Substitutions in a minibinder against a MaoC family dehydratase

The target is a MaoC family dehydratase: MLTDLQEGADLPGINKEIRQENINRYADASGDHNPIHINEDYARETPLGGTVAHGMLMLAYISQMMTGAFGRNWLESGSLDVRFRAPARPGDTISVSGKITALDKAAEQDRVSCSVLCQNQNGESVITGIAEVKVSADEDSH

The starting binder is: QKLDPLAQFLPALEILKEEDPDVMRPFVEALKDGKVTGLYVDVDPEDGRARVRFFTPEDADDR

Modelled complex:
């Protein structure tokens, strides 16, 4: 599907279920134990009304889609410029999607710009923004 | 304490690797093996903007 890069093409989207278990595992492994992520009693009393996923975990979901779409090119040249629009909560299903918006061809590498979006099951935008990756100009012809 | 951005991001990727190992294992291994030399993460707490960037040794030349 993505061996034919062109403006307007959809990226291979993914769906992720937000689980408190994974939030807690990330907190332990990263050392980020802010109670808004892991303490339900504390989080319930905030304006958020419950625990929320770490932003870094959400950024990893986007990176998963980009790795599926662009493979090693994402690892070597990938970048994100995004905004967090809403929290992701335990029990949410997050759809991660994207679309190629520009393709700047060059002699050695093409620069591919993509819009990226995380939405929850209610259609709310959780993350919006832009991803960029460089692809060898001859890679898809070999 | 101040943590390296890659050290903060890698645990998230390990969780995703458990869920989808075919896609994620090469990515996680490349980061652990130093084939990607850096990760910049810049989060603006006021407006929620996040900028993330991966590097290879060649890209680390700052040019």
């Amino acid at each position: 599907m993505l061996t034919d890069l062109q403006e307007g093409a959809d990226l291979p989207g993914i769906n992720k279920e937000i689980r408190q278990e994974n939030i807690n595992r990330y907190a332990d492994a990263s050392g980020d134990h802010n109670p808004i992520h892991i303490n339900e009693d504390y989080a319930r009393e905030t304006p958020l009304g419950g625990t929320v996923a770490h932003g870094m975990l959400m950024l990893a979901y986007i990176s998963q889609m980009m790795t599926g779409a662009f493979g090693r090119n994402w690892l070597e040249s990938g970048s994100l410029d995004v905004r967090f629009r809403a929290p992701a909560r335990p029990g949410d299903t997050i759809s991660v999607s994207g679309k190629i918006t520009a393709l700047d061809k060059a002699a050695e590498q093409d620069r591919v710009s993509c819009s990226v979006l995380c939405q929850n099951q209610n259609g709310e935008s959780v993350i919006t923004g832009i991803a960029e990756v460089k692809v060898s100009a001859d890679e898809d012809s070999h | 304490q101040k943590l390296d951005p890659l050290a903060q991001f890698l645990p998230a990727l390990e969780i995703l690797k458990e869920e989808d190992p075919d896609v994620m294992r090469p990515f996680v291994e490349a980061l652990k093996d130093g084939k990607v030399t850096g990760l910049y993460v810049d989060v603006d707490p006021e407006d929620g903007r996040a900028r993330v960037r991966f590097f290879t040794p060649e890209d680390a030349d700052d040019r």

All structures and binding effects here are computed, and none has been tested experimentally.

The first variant is A50→K. Binder A50, in strand 2, rests against target L59 and F84 and pairs its backbone with target V82. With lysine there, the binder is predicted to bind less tightly. No reliable bound arrangement emerges, possibly because a charge is costly to bury among those hydrophobic side chains.

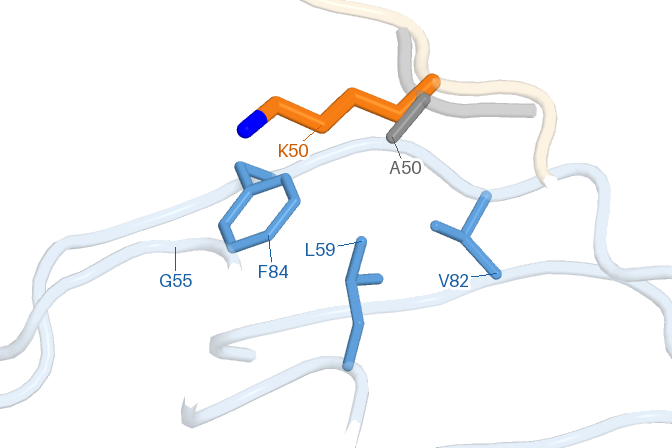
A50→K, with the old side chain gray, the new one orange, and target G55, L59, V82 and F84 blue. The close-ups each come from a single predicted structure, whose polar contacts are dashed; the text goes by what most predictions agree on, which may be fewer bonds.

R49→H replaces the neighboring arginine, which forms a salt bridge with target D81 but lies against the target's positively charged R83. If histidine is engineered in, the target is expected to find an essentially unchanged partner. It hydrogen-bonds to D81 and still touches R83, so reduced repulsion may offset the lost salt bridge.

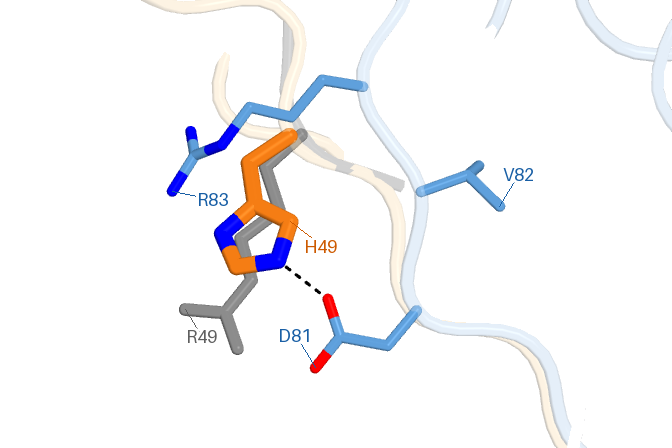
R49→H beside target D81, V82 and R83.

A50→W returns to the alanine facing target L59 and F84. Introducing tryptophan leaves predicted binding intact. The ring keeps alanine's contacts and reaches target G55 and M56, while binder V52 loses its packing against target L80. Bulk seems tolerable here, which points to charge as lysine's problem. The starting design remains the baseline.

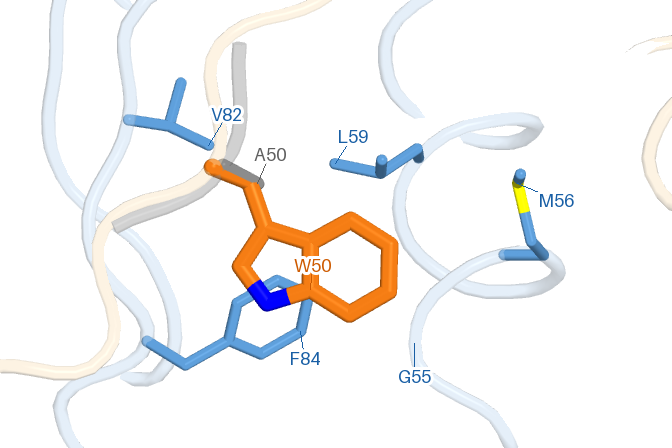
A50→W with target G55, M56, L59, V82 and F84.

L16→V shortens a helix 1 side chain lying against target A60, Y61 and Q64. With valine, the modeled binder holds the target more tightly, and this becomes the baseline. Valine touches the same residues, and binder M24 now reaches target T67. The smaller side chain may let the binder's helices settle more snugly.

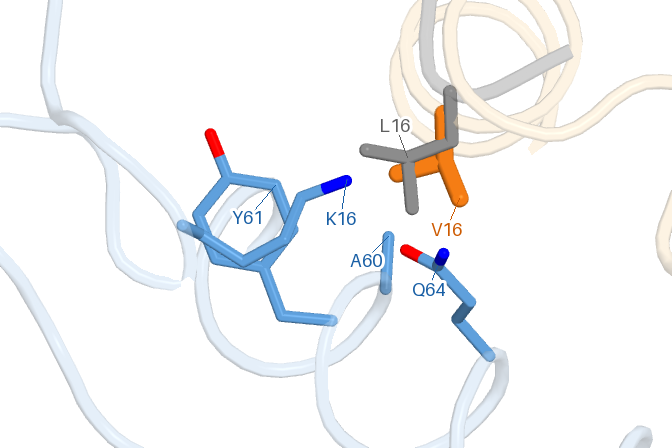
L16→V among target K16, A60, Y61 and Q64.

T37→V alters a loop residue with no persistent target contact. If it is built in, predicted affinity hardly moves, and threonine stays. Valine makes no lasting contact either, which probably explains the indifference, although binder K35 comes near the similarly charged target R72.

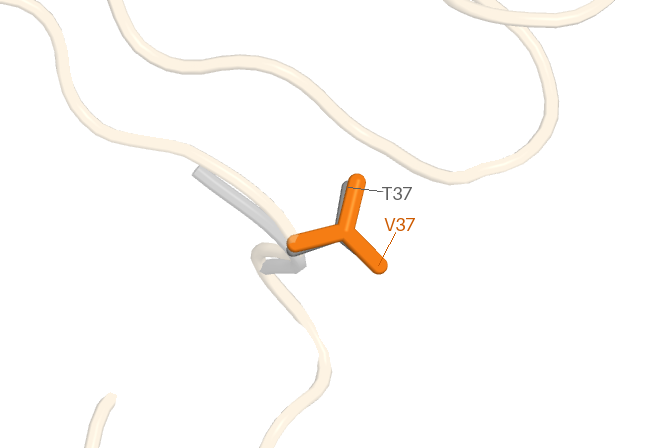
T37→V, with no target residue near enough to draw.

V23→I enlarges a helix 2 residue that touches target T67. Introducing it is expected to leave binding much as it was, so it is not retained. Isoleucine extends to target G68, and binder A12 picks up target M56, but this extra packing apparently adds little.

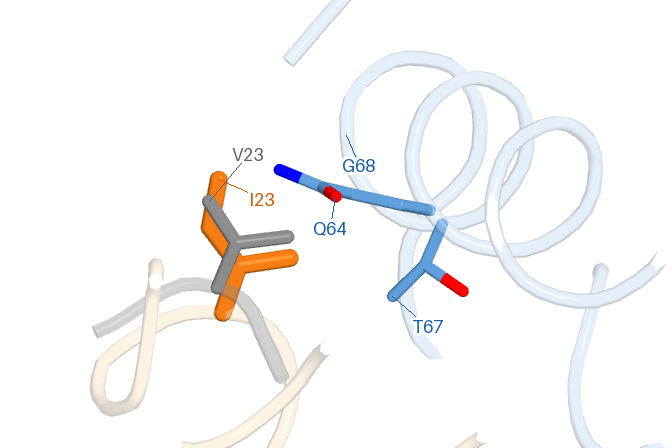
V23→I near target Q64, T67 and G68.

I15→L reshapes a helix 1 side chain that meets target N22, R25, Y26 and L57. With leucine, the model binds about as tightly, and the baseline stands. Leucine keeps only R25 and Y26, and binder E19 loses its hydrogen bond to N22. New packing between binder Q8 and target M56 may compensate.

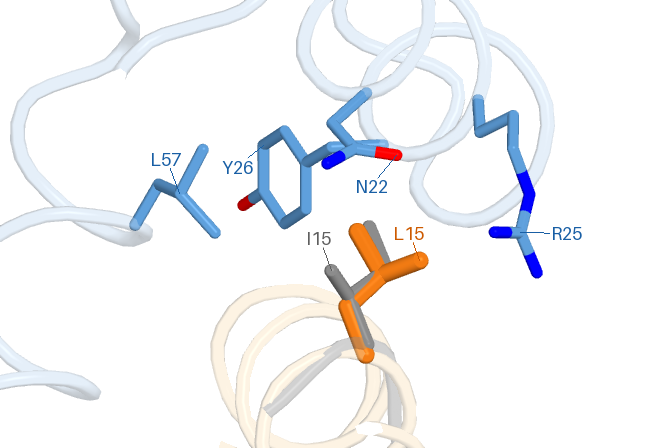
I15→L against target N22, R25, Y26 and L57.

M24→H replaces the helix 2 methionine lying along target Q64 and T67. If histidine goes in, the target is predicted to find a far looser partner. The binder can no longer be placed with confidence. Plausibly, a rigid polar ring cannot fill the space that suits a flexible hydrophobic chain.

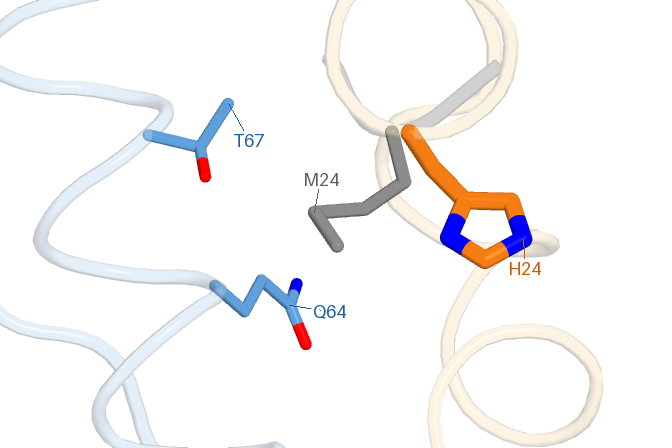
M24→H beside target Q64 and T67.

F27→L/D47→E changes two sites. Binder F27, in helix 2, contacts target T67, W74 and L75, while binder D47, in a loop, forms a salt bridge with target R83. Introducing both raises predicted binding, and the pair joins the baseline. Leucine keeps only L75, and glutamate preserves the bridge. Binder T37 gains a hydrogen bond to the target L75 backbone, and binder Q8 and A12 reach target M56, while binder M24 and L31 leave target T67 and L75, respectively. The binder may be reseating, but neither substitution can be credited alone.

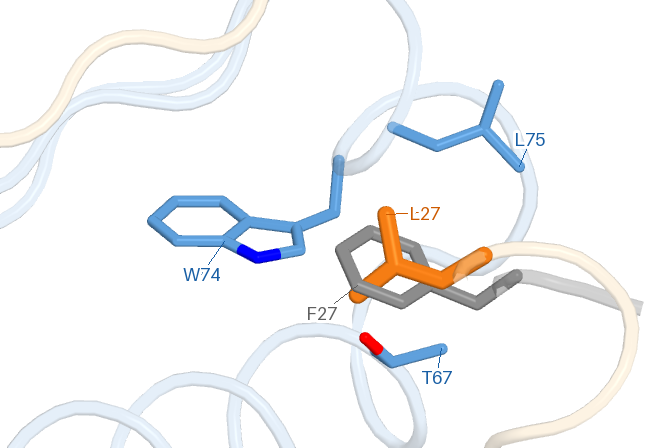
F27→L with target T67, W74 and L75.

P11→A replaces a helix 1 proline nestled against target Y26, A29 and S30. With alanine, the binder is computed to bind more tightly, so it is carried forward. Alanine touches the same residues, while binder I15 loses target N22 and binder V41 loses target M56. These contacts do not explain the gain; restoring a backbone NH may favor the helix.

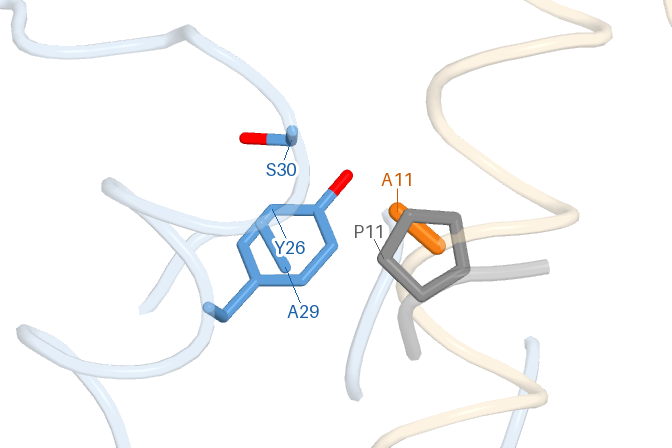
P11→A facing target Y26, A29 and S30.

F54→W enlarges the strand 2 aromatic that sits against target W74, L75 and G78 and shares a backbone hydrogen bond with G78. If tryptophan is installed, the prediction is a looser partner. The local contacts survive and binder P26 and V52 gain packing, but binder V23 leaves target T67 and binder T37 loses its hydrogen bond. The bigger ring may displace its neighbors.

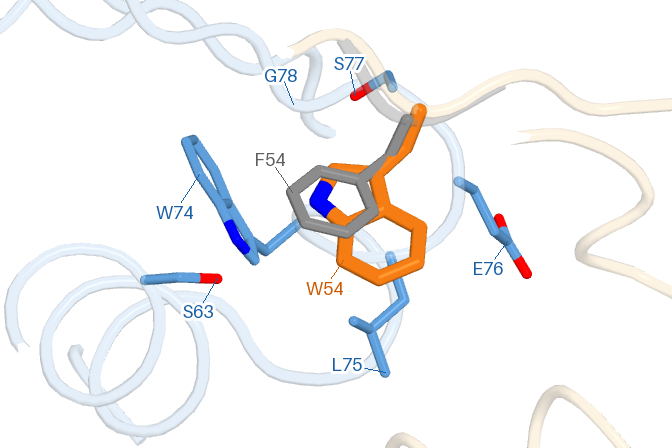
F54→W among target S63, W74, L75 and G78.

L13→A trims a helix 1 leucine resting on target A60. Introducing it lowers computed binding. Alanine only grazes A60, binder V16 loses that same residue, binder F9 trades target L59 for S63, and binder T37's hydrogen bond disappears. Despite some new contacts elsewhere, the leucine's bulk seems to support the surrounding packing.

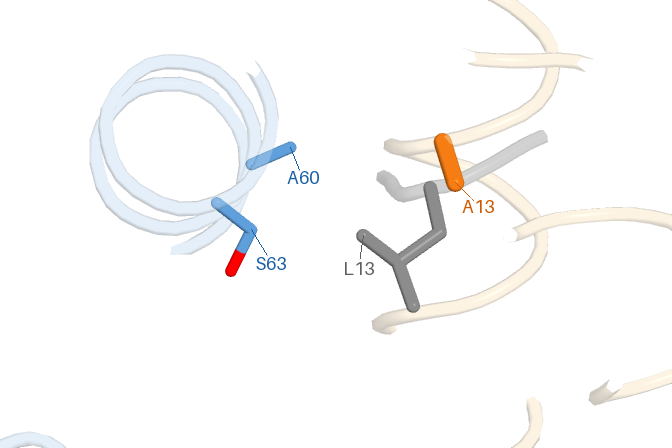
L13→A near target A60 and S63.

T37→V comes up again, now on a baseline where the threonine hydrogen-bonds to the target L75 backbone. With valine, the binder is predicted to hold about as tightly, and threonine remains. Valine packs against L75 instead, apparently an even exchange of a polar contact for a hydrophobic one.

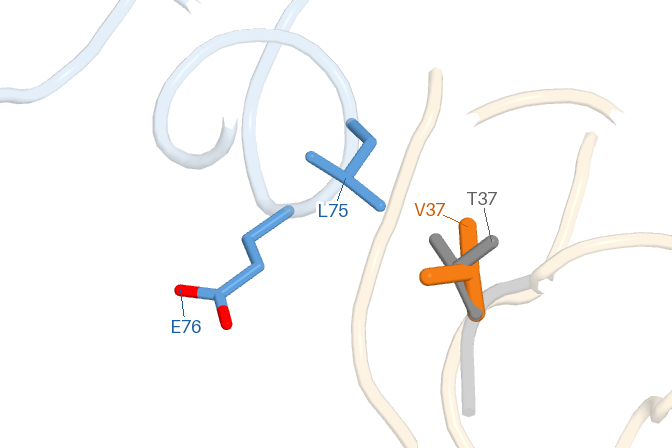
T37→V beside target L75 and E76.

F55→L changes a strand 2 residue that only brushes target L75 and E76. If leucine is put there, the target is expected to find a much looser partner. Leucine has no stable target contact. Binder A50 loses its packing against target L59 and F84 and binder T37 its hydrogen bond, although binder I15 and A30 gain contacts. Direct contact hardly explains so large a drop; the phenylalanine may brace the binder's own fold and position the strand.

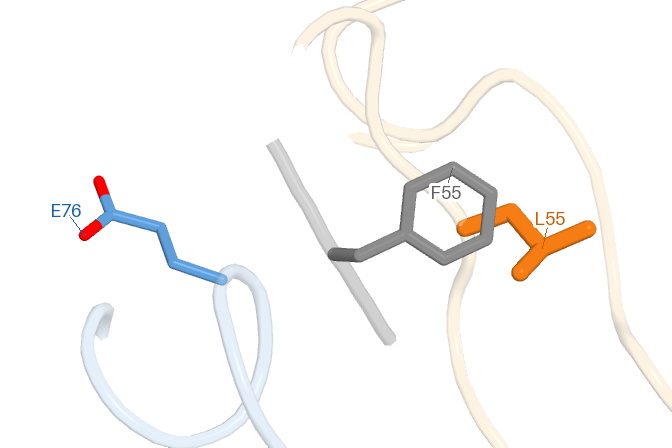
F55→L near target E76.

V23→L/T37→V alters the helix 2 contact with target T67 and the loop's hydrogen bond to target L75. Introducing the pair leaves modeled binding about the same, and neither is kept. Leucine touches target T67 and G68, valine meets L75, and binder M24 and A30 add packing on T67 and L75, respectively. Again, extra hydrophobic contact here seems to buy little.

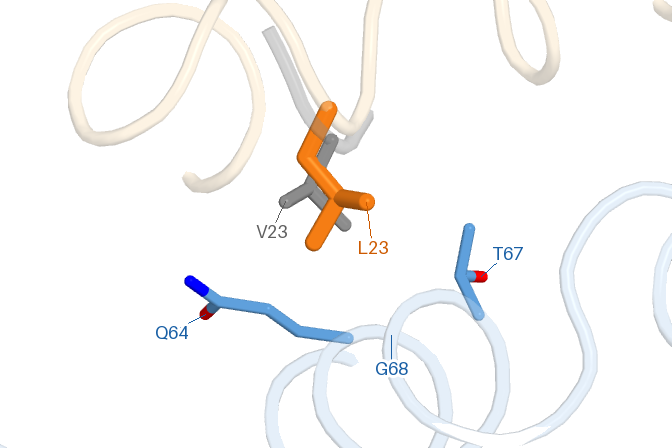
V23→L with target Q64, T67 and G68.

R49→K revisits the strand 2 arginine that bridges to target D81 and lies against target R83. With lysine, predicted binding is about as tight, so the baseline holds. The bridge is lost, the like charge remains beside R83, and binder K2 gains contact with target G31. Together with the histidine result, this suggests the bridge contributes little overall.

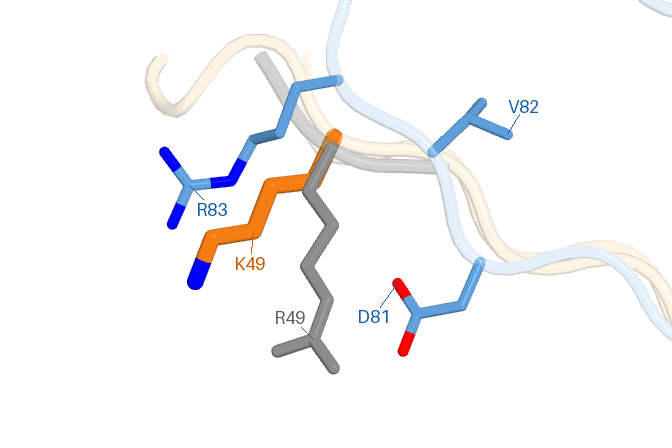
R49→K beside target D81, V82 and R83.

The best design carries P11→A/L16→V/F27→L/D47→E and is predicted to bind far better than the start, with a confidently modeled interface: QKLDPLAQFLAALEIVKEEDPDVMRPLVEALKDGKVTGLYVDVDPEEGRARVRFFTPEDADDR

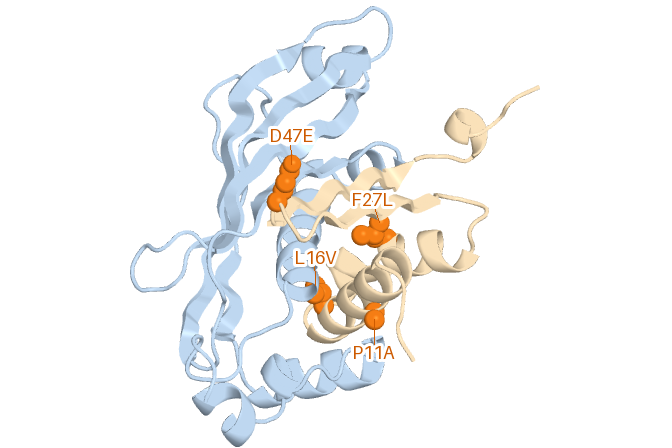
The final complex, with the target pale blue, the binder pale orange and the substituted side chains as orange spheres.

The predictions favor a binder that combines strand pairing with close helical packing. Binder G48, A50, V52 and F54 pair their backbones with target F84, V82, L80 and G78. Helix 1 covers target Y26 and the M56 to Q64 surface, preferring alanine to proline at 11, valine to leucine at 16, and leucine to alanine at 13. Helix 2 favors methionine over histidine at 24, against target Q64. Leucine at 27, on target L75, and glutamate at 47 are supported only as a pair. Binder E18 and E19 complement target R25 and K16, though neither is varied.

Binder positions 15, 23, 37 and 49 tolerate the alternatives tried without predicted gain, and position 50 accepts a small or large nonpolar side chain. The models argue against lysine at 50, histidine at 24, a trimmed side chain at 13 and a larger ring at 54. They also strongly favor keeping phenylalanine at 55, even though it scarcely meets the target.